The binder covers a mostly helical patch, edged by a loop, on a luciferase family protein from Actinomadura. Much of this surface is nonpolar, with polar side chains around it. The structures and effects described here come from a computational model and remain unverified by experiment.

Target sequence: MGSIPQAGVSFAERVVDQLRGWPALSVCRVDCGGSRGLALSTRQIVHLHSANEAELYLTWPVIQRMHEVLVDSERVMLVPGEDWVRVRLDGDSDVRLFTSLVSVAIQANSAAVRECHQPVAPCPKHRLTSV

Starting binder, a 121-residue nanobody: QVQLQESGGGLVQPGGSLRLSCAASGRTISTDDASWFRQAPGKEREFVAVAYWFFGVTFYADSVQGRFTVSRDDAKNTVYLQMNSLKPEDTAVYYCAIGEAGSSDGEEGYWGQGTQVTVSA

Structure prediction before any mutation:
Amino acid sequence: MGSIPQAGVSFAERVVDQLRGWPALSVCRVDCGGSRGLALSTRQIVHLHSANEAELYLTWPVIQRMHEVLVDSERVMLVPGEDWVRVRLDGDSDVRLFTSLVSVAIQANSAAVRECHQPVAPCPKHRLTSV
Amino acid sequence: QVQLQESGGGLVQPGGSLRLSCAASGRTISTDDASWFRQAPGKEREFVAVAYWFFGVTFYADSVQGRFTVSRDDAKNTVYLQMNSLKPEDTAVYYCAIGEAGSSDGEEGYWGQGTQVTVSA
């Protein structure tokens, strides 16, 4: 059973607090809606749209390579062909899983940052028009 | 202060094997990603491998896939690169890198001094 954070501090907020200390990342306001996120250079690879869920730009090739691990976690939602994953944040182990996945995402995105500063594809939540 | 010490390089014939070691001090490596890079004379440093211990997954450059294996010994706080079926193209200085949590590309982490591997007849 995962722990529940104290009032006023969400698991998403704990993710931000941990990851802001990482030299490769900066806290940002995501382009898709004013929520908080984390960027590798100008590439916004983490979106935090809610207190208990994060979206991460893992890239489809990495998702395919890690497919079994991601499915077996039971915390990661995958859509075939999508570069983004959605990760539930309901306990301390989920935060650890997510921050470990961010390490993978940094490596997966590093070549794109070095060679070309193209924006990432819109995240699944904002690919369609919001109402 | 984190320090990394690579060792195990040397001269080997094509088809031979070497095991590189990267001993860490000042930091326990059990939660860190570990990576290997190499730099041949006149070339840019290139990625060789990265191990994500939390997931039990290792990614390899295409040029070494199936020939190289990353492992670790937690008791010795040491990461290894087992290199089999060595080719002259593998000749390079090999560097290990241990990133701060989440830094695995070698640009944001701790680096060793490198160890020379030479593959020639």
């Amino acid at each position: 059973m995962g722990s529940i954070p104290q009032a006023g501090v969400s698991f998403a907020e704990r993710v931000v607090d941990q990851l802001r200390g990482w030299p490769a990342l900066s806290v940002c306001r995501v382009d898709c809606g004013g929520s908080r996120g984390l960027a590798l250079s100008t590439r916004q690879i983490v979106h935090l749209h809610s207190a208990n869920e994060a979206e991460l730009y893992l890239t489809w090739p990495v998702i395919q390579r890690m497919h079994e691990v991601l499915v077996d976690s039971e915390r990661v939602m995958l859509v075939p062909g999508e570069d983004w994953v959605r990760v539930r944040l309901d306990g301390d182990s989920d935060v650890r899983l997510f921050t470990s996945l961010v390490s993978v995402a940094i490596q997966a995105n590093s070549a794109a940052v070095r060679e070309c500063h193209q924006p990432v594809a819109p995240c699944p939540k904002h690919r369609l028009t919001s109402v | 202060q984190v320090q990394l010490q690579e060792s195990g390089g040397g001269l080997v014939q094509p088809g031979g094997s070497l095991r590189l070691s990267c001993a860490a001090s000042g930091r326990t490596i059990s939660t860190d990603d570990a990576s290997w890079f190499r730099q041949a004379p006149g070339k840019e440093r290139e990625f060789v491998a990265v191990a994500y211990w939390f997931f039990g997954v290792t990614f390899y450059a295409d040029s070494v896939q199936g020939r190289f294996t990353v492992s670790r010994d937690d008791a010795k706080n040491t990461v290894y690169l087992q290199m089999n079926s060595l080719k002259p193209e593998d000749t390079a200085v090999y560097y290990c890198a241990i990133g701060e949590a989440g830094s695995s590309d070698g640009e944001e982490g701790y680096w060793g001094q490198g160890t020379q591997v030479t593959v020639s007849a």

Numbering runs sequentially along each chain and follows no antibody scheme. At the start, the binder's CDR2 loop lays Y52, F54, F55, V57 and F59 against the target's V62 to V69 and R96 to V104 stretches. The binder's D33, in CDR1, hydrogen-bonds to target S103, and its E108, in CDR3, rests on target P23. Mutations always refer to the binder. Each candidate is built on and compared with the baseline, the best design so far.

The Y52R+T58F form of the binder is predicted to grip the target far less tightly. In the baseline, Y52 rests on target V104, while T58 has no lasting contact. The model cannot place the candidate reliably, so there are no new contacts to read. A charged arginine is plausibly a poor partner for valine, though the added bulk at 58 may also contribute.

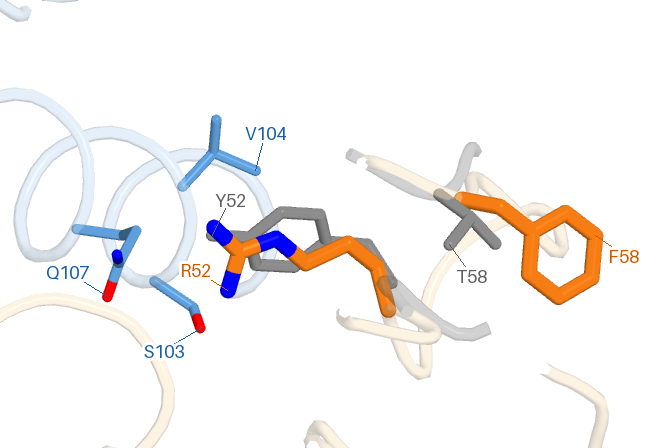
Y52R+T58F near target S103, V104 and Q107, with old side chains in gray, new ones in orange and target residues in blue. Here and below, any dashes link polar atoms that lie close in one sampled model; the text follows the consensus of the predictions, so the two can differ.

With T58I+F59M, predicted binding gets much worse. The F59 ring normally lies across target V62, R65 and M66, and the candidate has no dependable binding position. Methionine is still nonpolar, but it replaces a flat, rigid surface with a flexible chain. That may be the cost, although it cannot be separated from the isoleucine at 58.

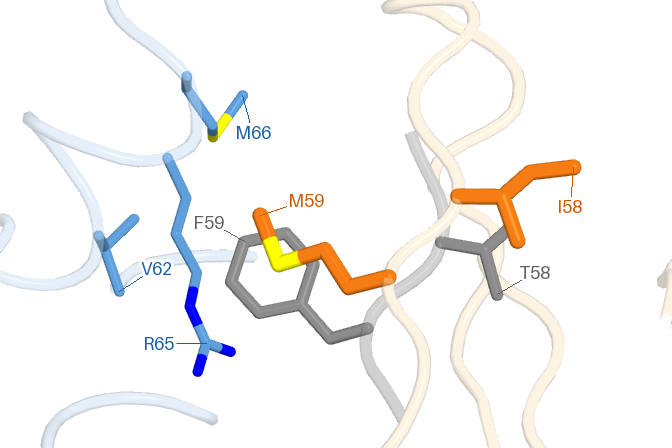
T58I+F59M beside target V62, R65 and M66.

The D33S+D105S variant is expected to bind about as tightly as the baseline. Shortening D33 removes its hydrogen bond to target S103. In CDR3, the new S105 hydrogen-bonds to target Q107, where the aspartate had no regular partner, and binder F59 also reaches target V104. These changes may offset one another, or each may matter little. The baseline stays.

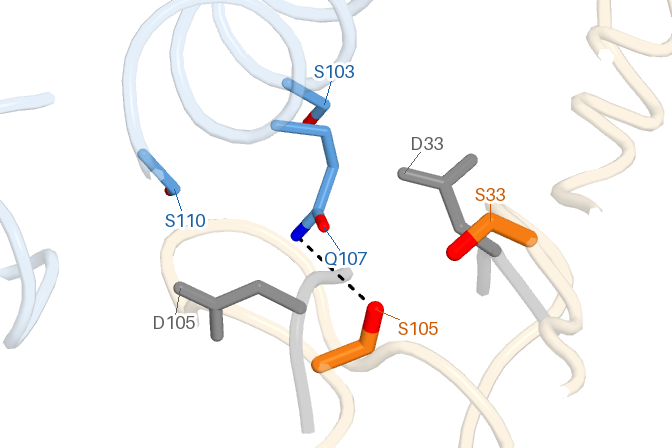
D33S+D105S with target S103, Q107 and S110.

The modelled interaction between the target and the F54G+V57P variant suffers badly. F54 had covered target R96, L97 and S100, and V57 had leaned on target M66. The candidate finds no convincing pose. Glycine removes the ring and loosens the backbone while proline constrains it, so lost packing and a distorted CDR2 are both possible causes.

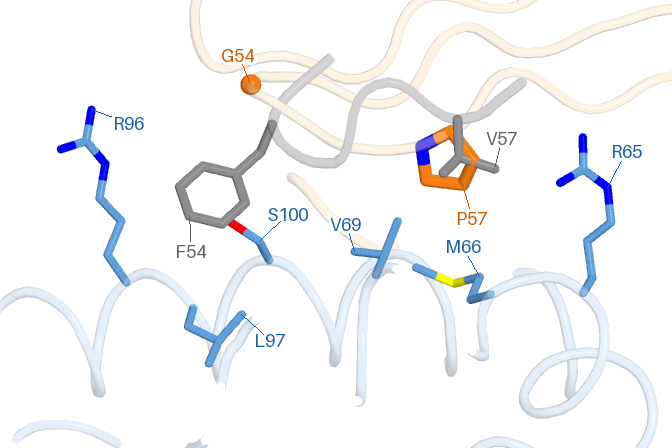
F54G+V57P among target R65, M66, V69, R96, L97 and S100.

The Y52V+D105E form has a far weaker predicted grip, and its placement on the target is uncertain. Valine keeps position 52 nonpolar but may be too short to reach target V104 as tyrosine does. D105E keeps the charge at a position with no stable contact, which makes the lost ring the likelier cause.

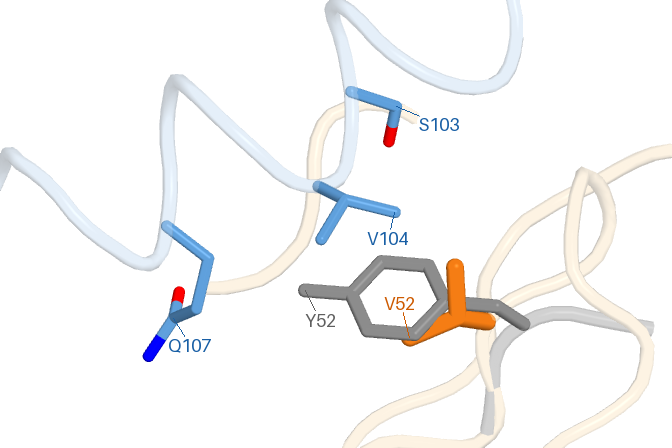
Y52V, from the Y52V+D105E candidate, near target S103, V104 and Q107.

When it comes to Y52T+V57A, computed binding gets much worse. Both mutations shrink side chains that touch nonpolar target residues, V104 for Y52 and M66 for V57. The model offers no trustworthy complex. A loss of buried surface is a reasonable inference, but its division between the two sites is unknown.

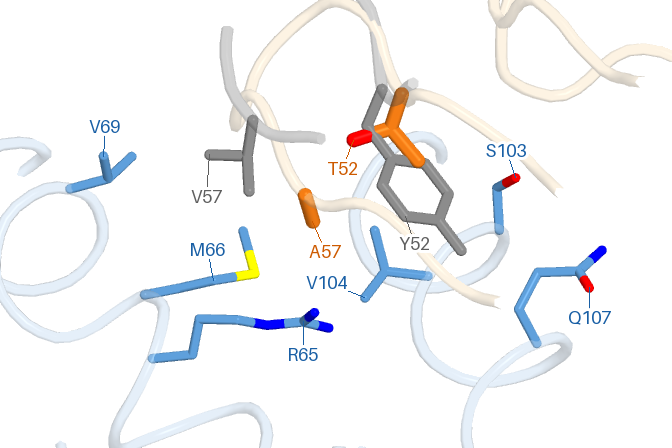
Y52T+V57A with target R65, M66, V69, S103, V104 and Q107.

The V50K+Y52A variant is predicted to bind far less tightly than the baseline. V50, also in CDR2, only grazes target Q107, and lysine puts a long, charged chain in its place. Alanine strips away the ring that meets target V104. No reliable pose emerges, and either mutation could be responsible.

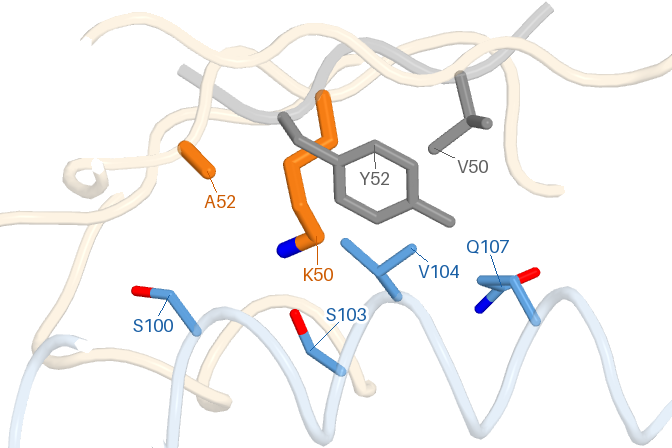
V50K+Y52A near target S100, S103, V104 and Q107.

The predicted interaction between the target and the S103Q+D105P variant benefits. Neither original CDR3 residue holds a steady contact. The binder's new Q103 brushes target W22 and S103, its P105 brushes target W22, and the whole binder shifts. Y52 gains a hydrogen bond to target S103 and packs against target Q107. F54 moves off target L97 and S100 and onto V69, while F59 leaves target R65.

The new side chains touch so lightly that the gain may be indirect, perhaps from proline stiffening CDR3 or from the removal of a charge. Neither mutation can be credited alone, and both enter the baseline.

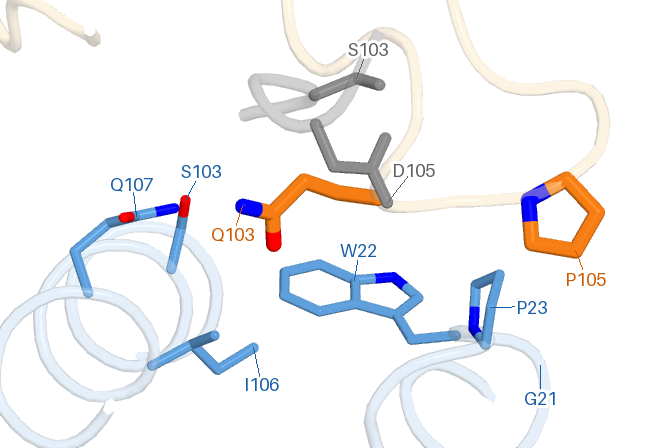
S103Q+D105P with target W22, P23, S103, I106 and Q107.

The T28S form is expected to grip the target less tightly. This CDR1 position has no persistent contact as threonine or serine, yet the interface changes elsewhere. F54 settles on target R96, L97 and S100, while V50 loses target Q107 and Y52 loses its hydrogen bonds to target S103. The contacts do not explain how removing a methyl group here has that effect.

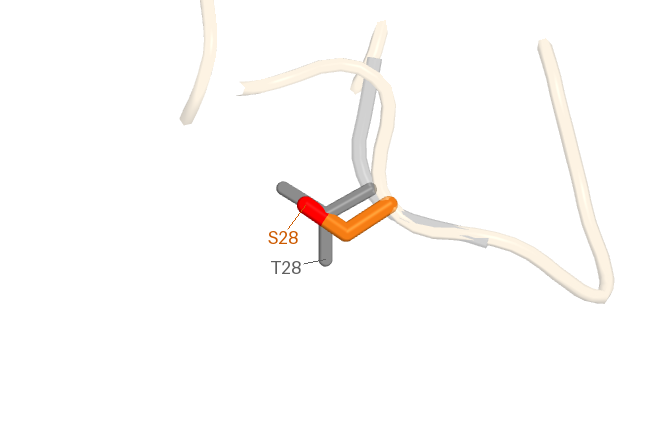
T28S, with no target residue close enough to be drawn.

For G99E+P105D, modelled binding gets worse. Binder position 99 stays out of contact, and the restored D105 lies against target W22, which proline only skimmed. The binder shifts, bringing F54 to target L97 and the G102 backbone into a hydrogen bond with target T99. It gives up the Y52 hydrogen bond to target S103, along with V50 on target Q107 and F54 on target V69. Added negative charge or altered CDR3 flexibility could account for the decline.

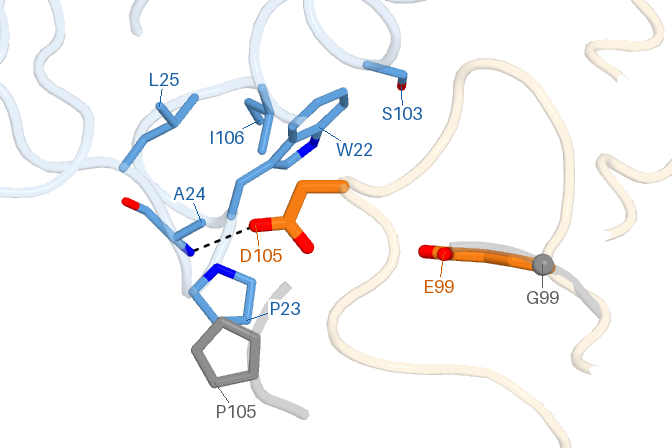
G99E+P105D with target W22, P23, A24, L25, S103 and I106.

The S104L variant is predicted to bind more tightly than the baseline. At this CDR3 position, serine sits against target W22, whereas leucine packs against target A24 in the same loop. A larger nonpolar side chain probably suits the alanine's methyl group and buries more surface. As the only mutation, S104L earns the credit, and it joins S103Q+D105P in the baseline.

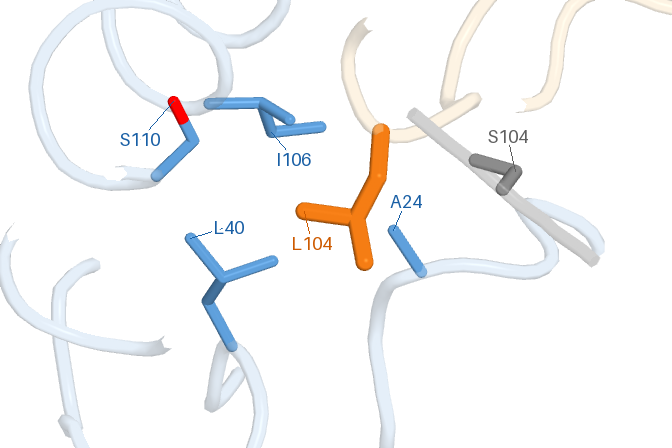
S104L near target A24, L40, I106 and S110.

The computed interaction between the target and the Y52A+F55I variant suffers severely. In the baseline, Y52 covers target S103 and V104, and F55 nests among target M66, V69, L97, S100, L101 and V104. In the candidate's displaced pose, A52 scarcely reaches target S100 and I55 retains only target L97. Both replacements are nonpolar, which suggests that size and shape matter at one or both sites.

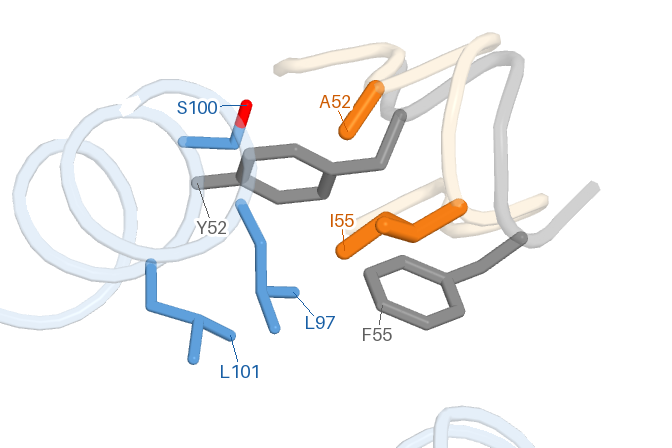
Y52A+F55I with target L97, S100 and L101.

The F55H form is predicted to grip the target far less tightly. Histidine keeps a ring, but a smaller and more polar one, and the model can no longer seat the binder with confidence. The target's M66, V69, L97, L101 and V104 side chains offer little hydrogen bonding to its nitrogens. This lone mutation suggests that the site needs a large hydrophobic ring.

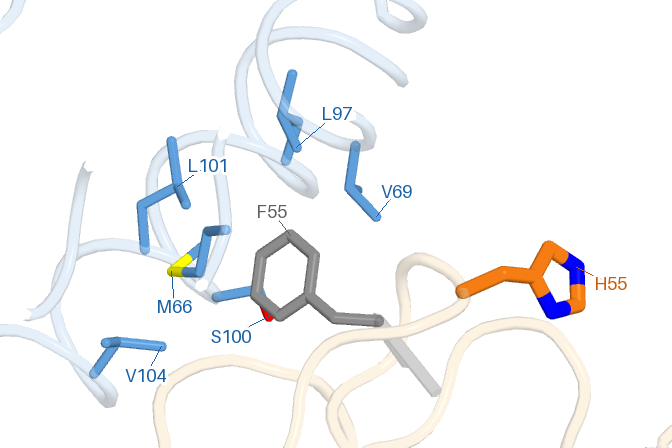
F55H among target M66, V69, L97, S100, L101 and V104.

With F54L+Q103F, expected binding gets worse. L54 merely grazes target V69, where phenylalanine covered target R96, L97 and S100. At binder position 103, glutamine's packing on target P23 gives way to a backbone hydrogen bond with target S103, a contact that makes no use of the new ring. Both sites lose packing, so either may contribute.

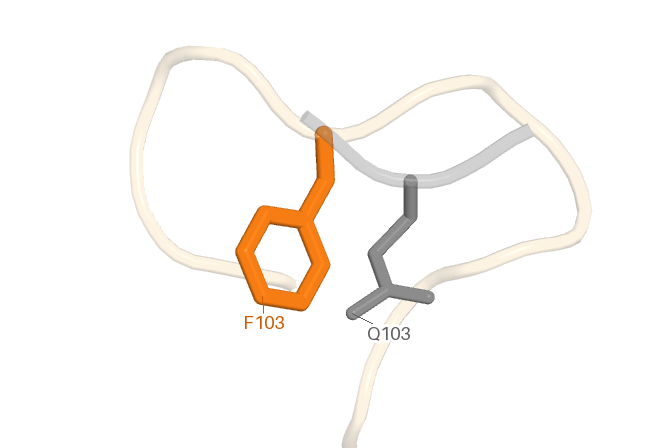
Q103F, from the F54L+Q103F candidate, with no target residue close enough to be drawn.

The Y52F variant binds less tightly than the baseline in the model. Phenylalanine keeps the contacts with target S103 and V104 and adds target Q107, while binder E107 reaches target P23. These contacts do not explain the decline. Since only a hydroxyl is removed, that group appears useful, perhaps because it suits the polar surroundings of target S103.

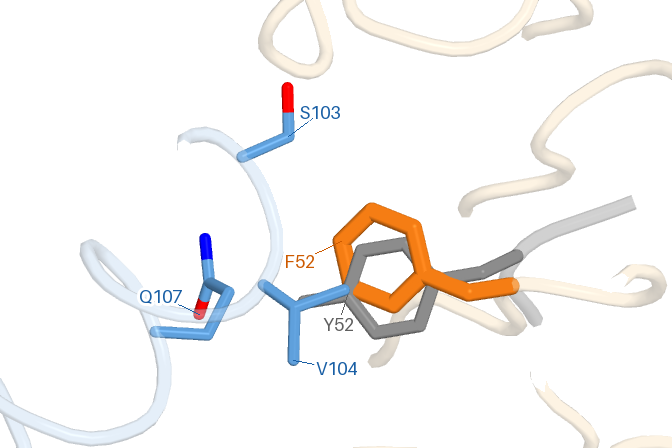
Y52F beside target S103, V104 and Q107.

The predicted interaction between the target and the Y52H+G102Y variant suffers. H52 still packs on target S103 and V104, and the binder's E100 and Q103 come to rest on target W22. However, the backbone hydrogen bond between binder G102 and target A24 disappears, and Y102 makes only glancing contact with target S103. Glycine may allow a close approach that tyrosine blocks, though the smaller ring at 52 could share the blame.

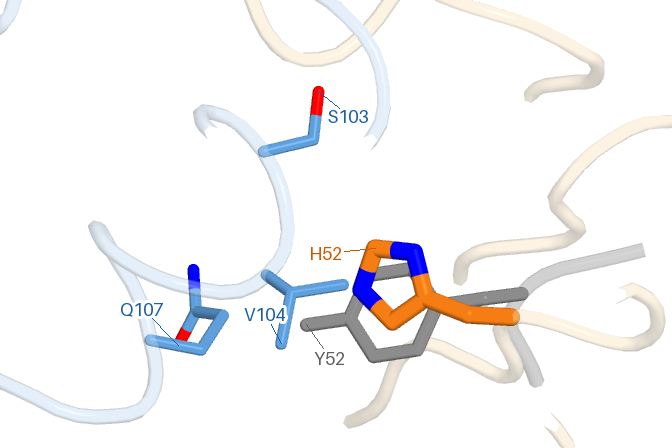
Y52H, from the Y52H+G102Y candidate, beside target S103, V104 and Q107.

The best design overall carries S103Q+S104L+D105P, all in CDR3. It is predicted to bind far better than the starting nanobody, and its interface is modelled with confidence.

Final sequence: QVQLQESGGGLVQPGGSLRLSCAASGRTISTDDASWFRQAPGKEREFVAVAYWFFGVTFYADSVQGRFTVSRDDAKNTVYLQMNSLKPEDTAVYYCAIGEAGQLPGEEGYWGQGTQVTVSA

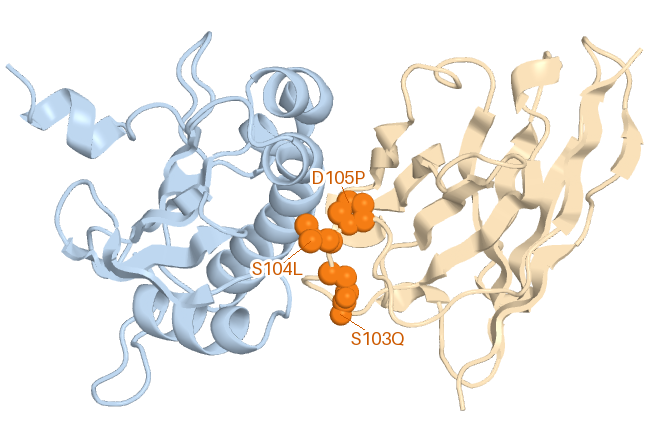
The final complex, with the target in pale blue, the binder in pale orange and the side chains that differ from the start as orange spheres.

For this target, the predictions favor an aromatic CDR2 on the helices. The binder's F55 needs a large nonpolar ring for the patch around target M66, L97, L101 and V104. Position 52 does best as tyrosine, against target S103 and V104, with even phenylalanine falling short. F54, V57 and F59 extend the packing toward target R96, M66 and V62 and are best kept, although they were only changed alongside other mutations. Nearby, the binder's T58 backbone hydrogen-bonds to target R65, and V50 and framework F47 meet target Q107.

The predictions also favor a CDR3 fitted closely to the target's loop. The binder's A101 lies on target W22, Q103 on target P23, and G102 and L104 on target A24, while P105 rests on target Q107 and S110. Leucine at 104 has the most direct support, and Q103 and P105 are supported as a pair. The changes to avoid are shrinking the CDR2 rings, putting polarity at 55 and, less certainly, adding bulk at 102, adding acidic residues at 99 and 105, or trimming T28.